Researcher: Which surface does this minibinder cover on its target, a bacterial PpiC-type peptidyl-prolyl cis-trans isomerase?

The target is: MSLGTEEYRIGEIFLAATEENKPQVFANAEKIVEQLKQGGSFVAYARQYSEASTAAVGGDLGWIRLAQLPTELATTAASMGPGQLAGPVEIRGGFSILYLIDKREGHHHHHH

The starting binder is: MEANFSREDYERYIEDREERIEEFGKNSDDKELLEAYKEQLEKFKEALEKGDEEKFRKLLFDRSLYQ

Modeller: It covers the target's stretch from Ala52 to Leu69, which offers hydrophobic side chains and exposed backbone, along with nearby arginines and a patch formed by Glu12, Phe14 and Ile91. All structures and binding changes here are computational predictions, not observations. Each candidate is compared with the parent, the best design so far, and mutations are always in the binder.

Researcher: What does Phe5→His/Asp16→Leu/Phe61→His do?

Modeller: Both phenylalanines touch target Gln68, and Phe61 also meets target Leu69. Asp16 lies against target Trp63 and pairs with target Arg104. The modelled interaction gets much weaker. No reliable pose emerges, perhaps because hydrophobic packing and a salt bridge are disturbed together.

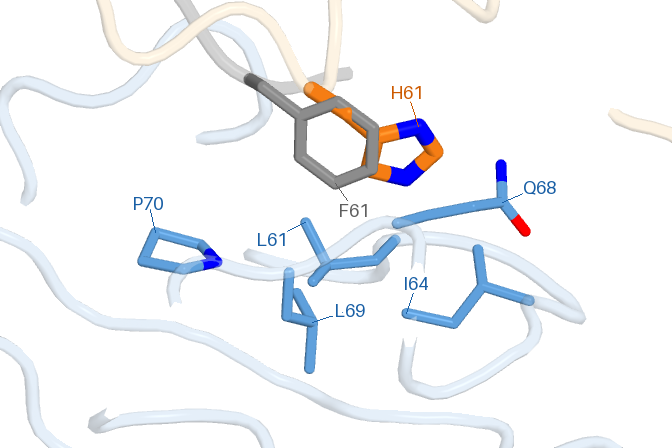
Phe61→His near target Gln68 and Leu69, with the old side chain gray, the new one orange and target residues blue. Only one of the repeated predictions is pictured each time, with dashes for its possible hydrogen bonds; the discussion ignores those that don't recur across predictions.

Researcher: And Arg17→His/Arg20→Tyr/Asp30→Trp?

Modeller: Arg17 and Asp30 form salt bridges with target Asp60 and Arg47 respectively, while Arg20 sits near target Arg9. This candidate is far less likely to bind, by the model. Its placement is uncertain; losing the bridges may outweigh any relief from repulsion.

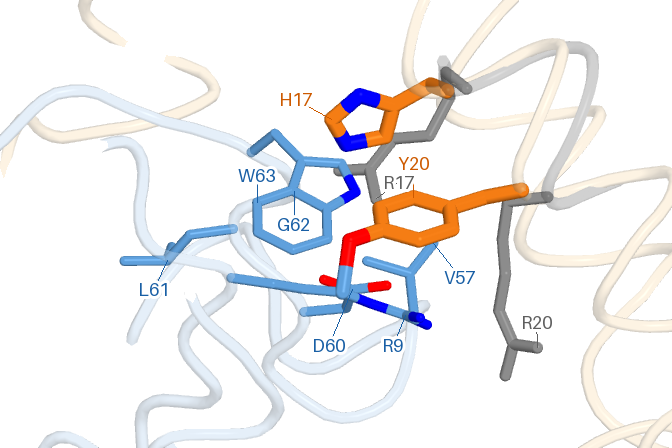
Arg20→Tyr and Arg17→His near target Arg9 and Asp60.

Researcher: What about Ala36→Trp/Gln40→Tyr/Leu59→Tyr/Gln67→His?

Modeller: In the second helix, Ala36 and Gln40 rest on target Ala56 and Val57. Leu59's backbone hydrogen-bonds to target Ser53, and Gln67 has no regular partner. The set is expected to hurt badly. It finds no dependable pose, possibly because the rings crowd the target loop.

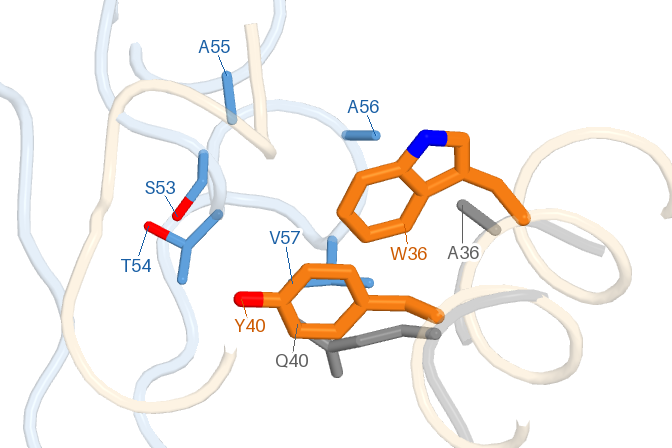
Ala36→Trp and Gln40→Tyr, overlaid on the parent's pose, near target Ala56 and Val57.

Researcher: How does Glu8→Met/Glu32→Phe/Phe61→Met fare?

Modeller: Glu8 grazes target His109, Glu32 pairs with target Arg47, and Phe61 lies against target Gln68 and Leu69. By the model, binding becomes much less likely. The new contacts are unresolved, but losing the charge pair or the ring could matter.

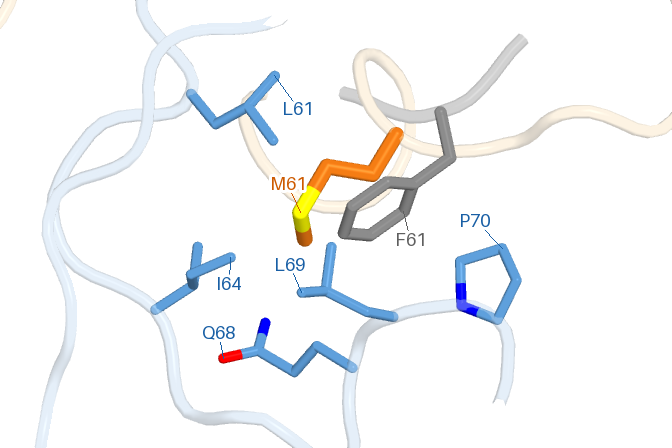
Phe61→Met near target Ile64, Gln68 and Leu69.

Researcher: And Phe5→Ala/Glu8→Arg/Leu60→Ala/Asp62→Thr?

Modeller: Phe5 meets target Gln68 and Glu8 grazes target His109. Leu60 brushes target Ser53, Thr54 and Leu61, while Asp62's backbone bonds to that serine. The modelled interaction weakens. With no trustworthy pose, I can only suggest that trimming side chains loosens the fit.

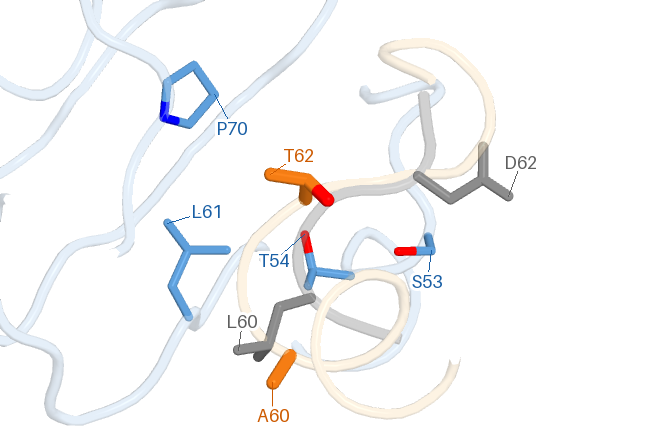
Asp62→Thr and Leu60→Ala, overlaid on the parent's pose, near target Ser53 and Leu61.

Researcher: What happens with Asp9→Glu/Leu33→Tyr/Ala36→Gln/Leu60→Met?

Modeller: Asp9 pairs with target Arg65, Leu33 covers target Arg47 and Val57, Ala36 meets target Ala56, and Leu60 makes only glancing contact. These mutations are expected to hurt greatly. No clear arrangement appears; longer side chains may fit this close interface poorly.

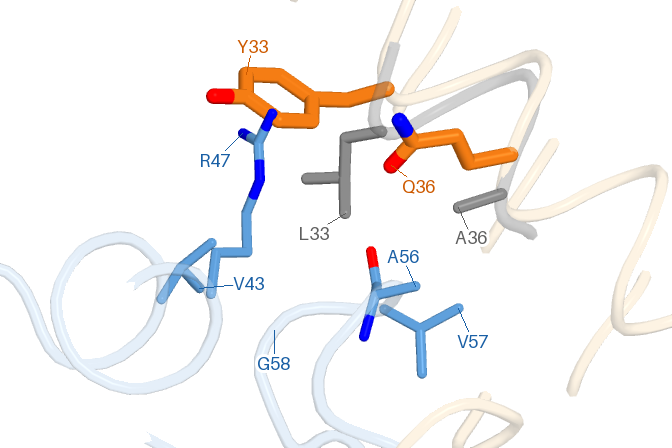
Leu33→Tyr and Ala36→Gln, overlaid on the parent's pose, near target Arg47, Ala56 and Val57.

Researcher: And Phe5→Leu/Asp16→Phe/Arg17→Glu/Phe61→Tyr?

Modeller: The phenylalanines share target Gln68, while Asp16 and Arg17 bridge to target Arg104 and Asp60. The modelled interaction becomes far weaker. The pose is uncertain, but removing one charge and reversing the other plausibly spoils both pairings.

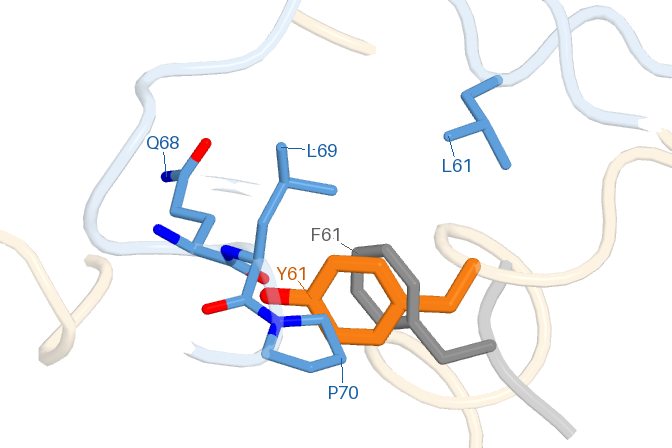
Phe61→Tyr, overlaid on the parent's pose, near target Gln68 and Leu69.

Researcher: What about Arg12→Glu/Arg20→His/Tyr66→Lys?

Modeller: In the first helix, Arg12 pairs with target Glu7 but sits near target Arg65 and Arg104, and Arg20 faces target Arg9. Tyr66 has no lasting contact. This candidate is far more likely to bind, by the model, and becomes the parent. Glu12 touches target His109, His20 packs against and hydrogen-bonds to target Arg9, and Lys66 bridges to target Glu51. Less repulsion between arginines probably contributes, although binder Arg17 now approaches target Arg9 and no mutation is tested alone.

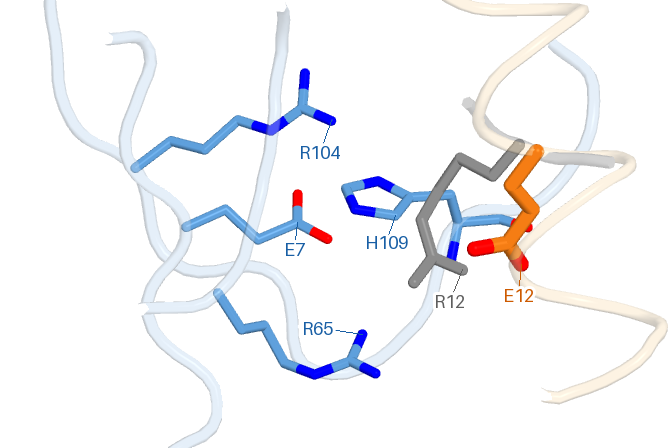
Arg12→Glu near target Glu7, Arg65, Arg104 and His109.

Researcher: How does Glu15→Arg/Asp30→Tyr/Leu33→Met/Leu65→Lys compare?

Modeller: Glu15 and Asp30 skim target His111 and Arg47. Leu33 sits on target Val43 and Val57, and Leu65 on target Ser53. The modelled interaction weakens sharply. No pose is convincing; added positive charge may suit this arginine-rich surface badly.

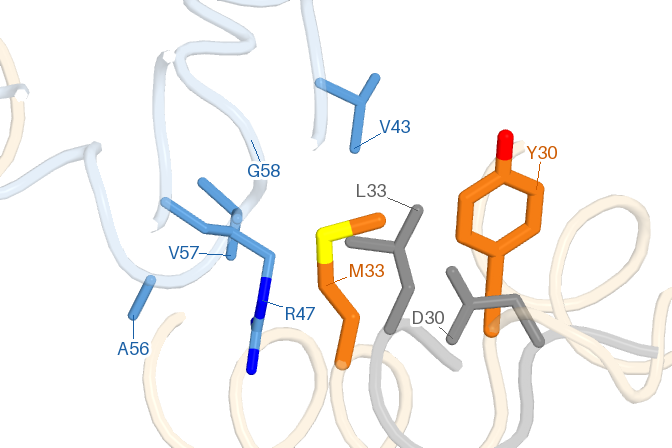
Leu33→Met and Asp30→Tyr near target Val43, Arg47 and Val57.

Researcher: And Glu12→His/Leu60→Phe/Lys66→Phe?

Modeller: Glu12 touches target His109, Leu60 brushes target Ser53, Thr54 and Leu61, and Lys66 pairs with target Glu51. The combination is expected to hurt considerably. Phe60 reaches target Ile64, but His12 only skims target Glu7 and Arg104, and Phe66 has no stable partner. The new packing apparently cannot repay the lost contacts.

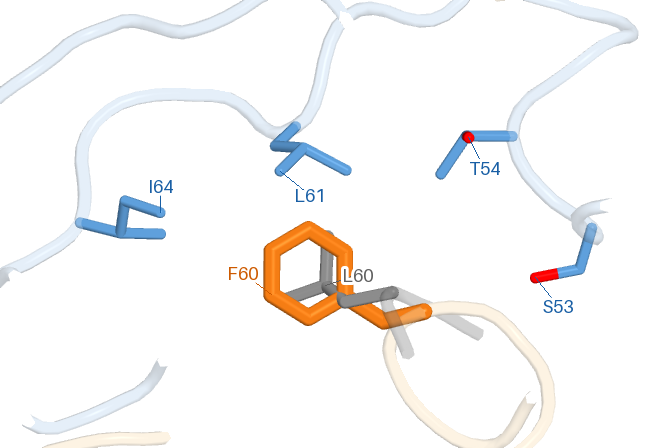
Leu60→Phe near target Leu61 and Ile64.

Researcher: What does Phe5→Met/Glu19→Lys/Phe24→Leu/Leu65→His do?

Modeller: Phe5 and Leu65 rest on target Gln68 and Ser53, Glu19 grazes target His112, and Phe24 has no steady contact. The modelled interaction gets stronger, making this the parent. Met5 only brushes target Arg65 and Gln68, His65 skims target Glu51, and the other two lack partners. The benefit may be indirect: binder Glu12 gains a bridge to target Arg104, Leu33 reaches target Arg47, and Tyr37 bonds to target Val57's backbone.

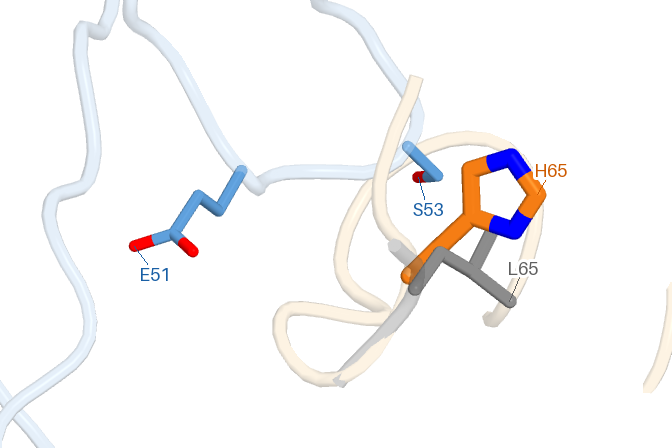
Leu65→His near target Glu51 and Ser53.

Researcher: And Glu15→Ala/Leu33→Phe/Ala36→Thr/Gln67→Glu?

Modeller: Leu33 covers target Val43, Arg47 and Val57, Ala36 meets target Ala56, and the others have no regular partners. By the model, binding is much less likely. Phe33 and Thr36 keep those contacts, with Phe33 adding target Gly58. However, binder Glu32 loses its bridge to target Arg47, and His20 its packing against target Arg9, suggesting that the extra bulk disturbs the fit elsewhere.

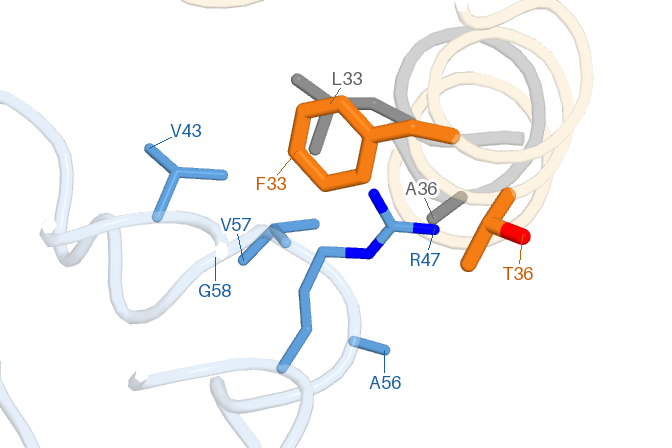
Leu33→Phe and Ala36→Thr near target Val43, Arg47, Ala56 and Val57.

Researcher: What about Ala3→Pro/Met5→Phe/Lys19→Arg?

Modeller: Of these, only Met5 touches the target, lightly, at Arg65 and Gln68. The set is expected to hurt. Pro3 grazes target Ala67 and Phe5 regains its packing against target Gln68, but Arg19 approaches target Arg104, a possible source of repulsion.

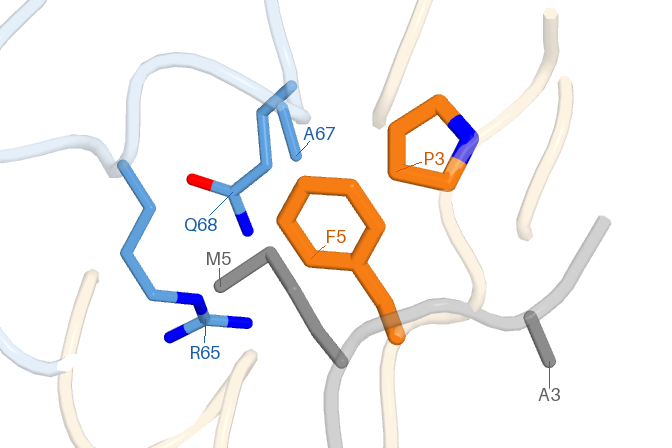
Met5→Phe and Ala3→Pro near target Arg65, Ala67 and Gln68.

Researcher: How about Asn4→Glu/Tyr13→Leu/Gln40→Phe/Lys66→His?

Modeller: Tyr13 hydrogen-bonds to target Leu61's backbone and lies over target Gly62 and Trp63. Gln40 meets target Val57, while Asn4 and Lys66 skim target Arg65 and Glu51. The modelled interaction gets much weaker. Phe40 spreads over target Ser53, Thr54 and Val57, but Glu4 and Leu13 disengage, and binder Arg17 loses its bridge to target Asp60. The tyrosine may be an anchor that leucine, lacking both ring and hydroxyl, cannot replace.

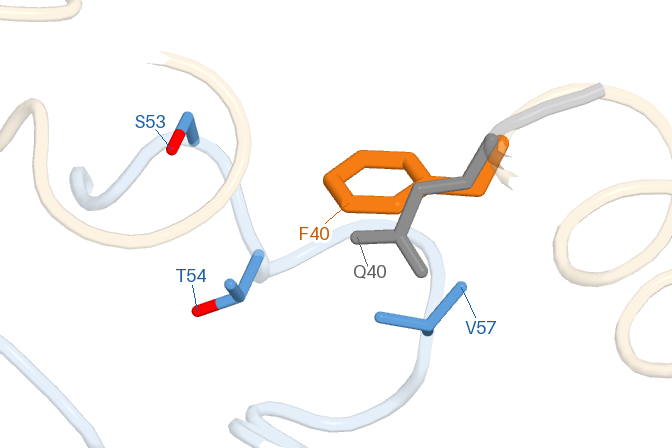
Gln40→Phe near target Ser53, Thr54 and Val57.

Researcher: And Gln40→Tyr/Lys58→Gln/Leu59→Thr/Gln67→Ile?

Modeller: Gln40 touches target Val57, the backbones of Lys58 and Leu59 bond to target Ser53, and Gln67 has no fixed partner. Binding is less likely, by the model. Tyr40 adds target Thr54 and Thr59 keeps its bond, but Gln58 only brushes the serine. Binder Asp9 and Arg17 lose their salt bridges, which may outweigh the added packing.

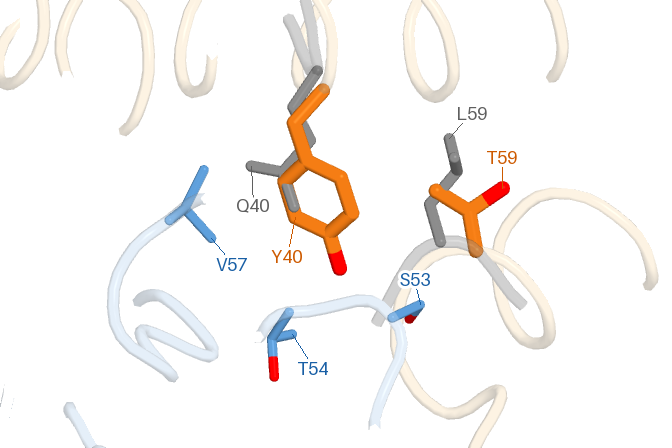
Gln40→Tyr and Leu59→Thr near target Ser53, Thr54 and Val57.

Researcher: What happens with Arg17→Tyr/His20→Ala/Arg63→Ser/Lys66→Pro?

Modeller: Arg17 holds target Asp60, His20 bonds to target Arg9, and Lys66 grazes target Glu51. Arg63 pairs with target Glu12 while lying against target Phe14 and Ile91. This is expected to hurt severely. No reliable pose remains, probably because several polar anchors go at once.

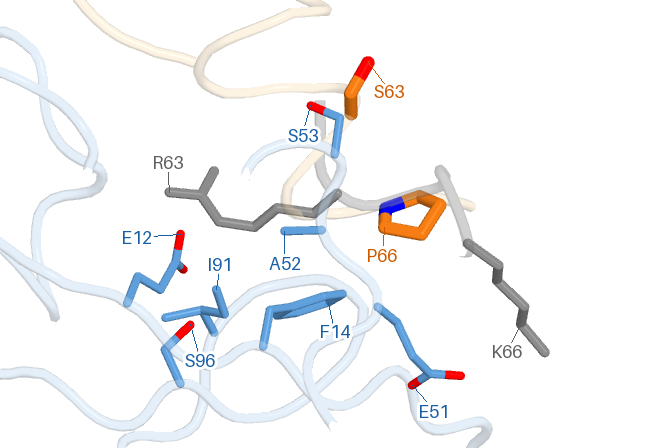
Arg63→Ser and Lys66→Pro near target Glu12, Phe14, Glu51 and Ile91.

Researcher: And Arg17→Asn/Glu32→Asp/Ala36→Gln?

Modeller: The original residues contact target Asp60, Arg47 and Ala56 respectively. The modelled interaction gets weaker. Asp32 keeps the bridge and Gln36 the packing, whereas Asn17 makes no lasting contact. It seems to lack the reach and charge needed for target Asp60.

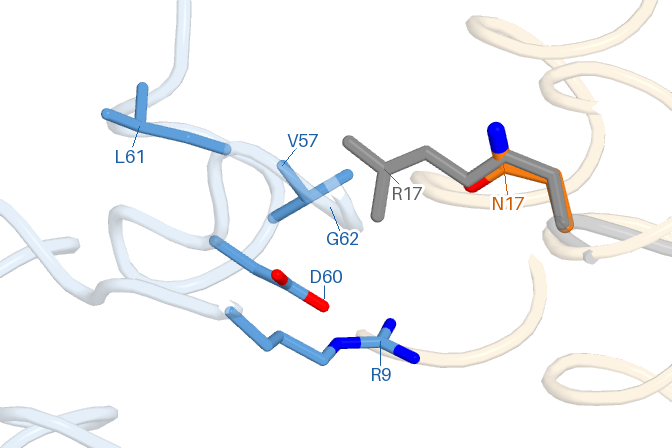
Arg17→Asn near target Arg9 and Asp60.

Researcher: What about His20→Arg/Phe61→Leu/Arg63→Leu?

Modeller: His20 bonds to target Arg9, Phe61 rests on target Ile64 and Gln68, and Arg63 occupies the patch around target Glu12. The candidate is less likely to bind, by the model. Arg20 faces target Arg9's like charge, Leu61 disengages, and Leu63 meets target Thr54. The binder shifts, losing the bonds from Lys58 and Leu59 to target Ser53, and new hydrogen bonds from its tail apparently do not compensate.

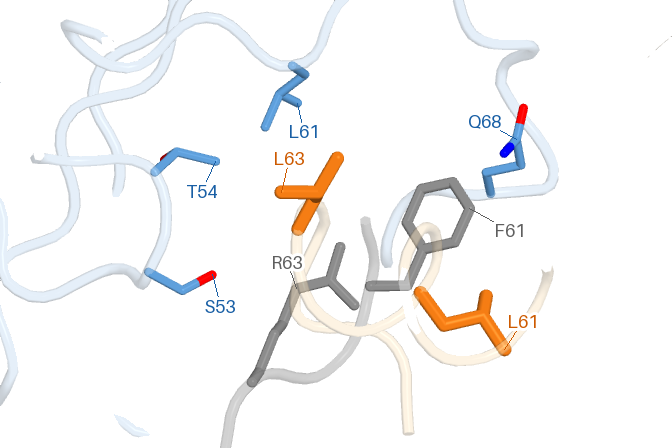
Arg63→Leu and Phe61→Leu, with the parent overlaid on the new pose, near target Thr54 and Gln68.

Researcher: Which design comes out best overall?

Modeller: The one combining Arg12→Glu/Arg20→His/Tyr66→Lys with Phe5→Met/Glu19→Lys/Phe24→Leu/Leu65→His. By the model, it is far more likely to bind than the starting binder, and its interface is predicted with confidence.

Its sequence is: MEANMSREDYEEYIEDREKHIEELGKNSDDKELLEAYKEQLEKFKEALEKGDEEKFRKLLFDRSHKQ

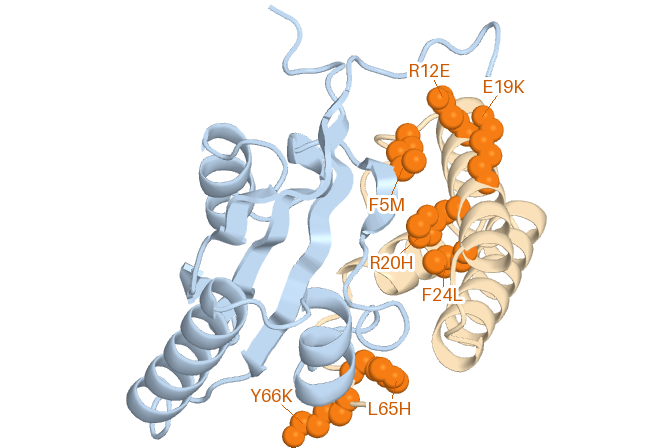
The whole final complex, with the target pale blue, the binder pale orange and side chains that differ from the start as orange spheres.

Researcher: So what does this target want from a binder?

Modeller: The predictions favor matched charges. Acidic binder residues at 9, 12, 16, 30 and 32 face target Arg65, Arg104 and Arg47, and histidine at 20 suits target Arg9. Binder Arg17 and Arg63 reach target Asp60 and Glu12.

They also favor tyrosines at binder positions 13 and 37 for packing and hydrogen bonds to target backbone, phenylalanine at 61, and a backbone at 58, 59 and 62 that engages target Ser53. Binder Leu33, Ala36 and Gln40 appear large enough for the surface around target Ala56 and Val57.

They argue against extra bulk there, arginines facing target arginines, and trading salt bridges for hydrophobic contact. Contacts with the target's histidine tail, probably a purification tag, deserve little weight. Since every candidate carries several mutations, each preference for a single position remains an inference.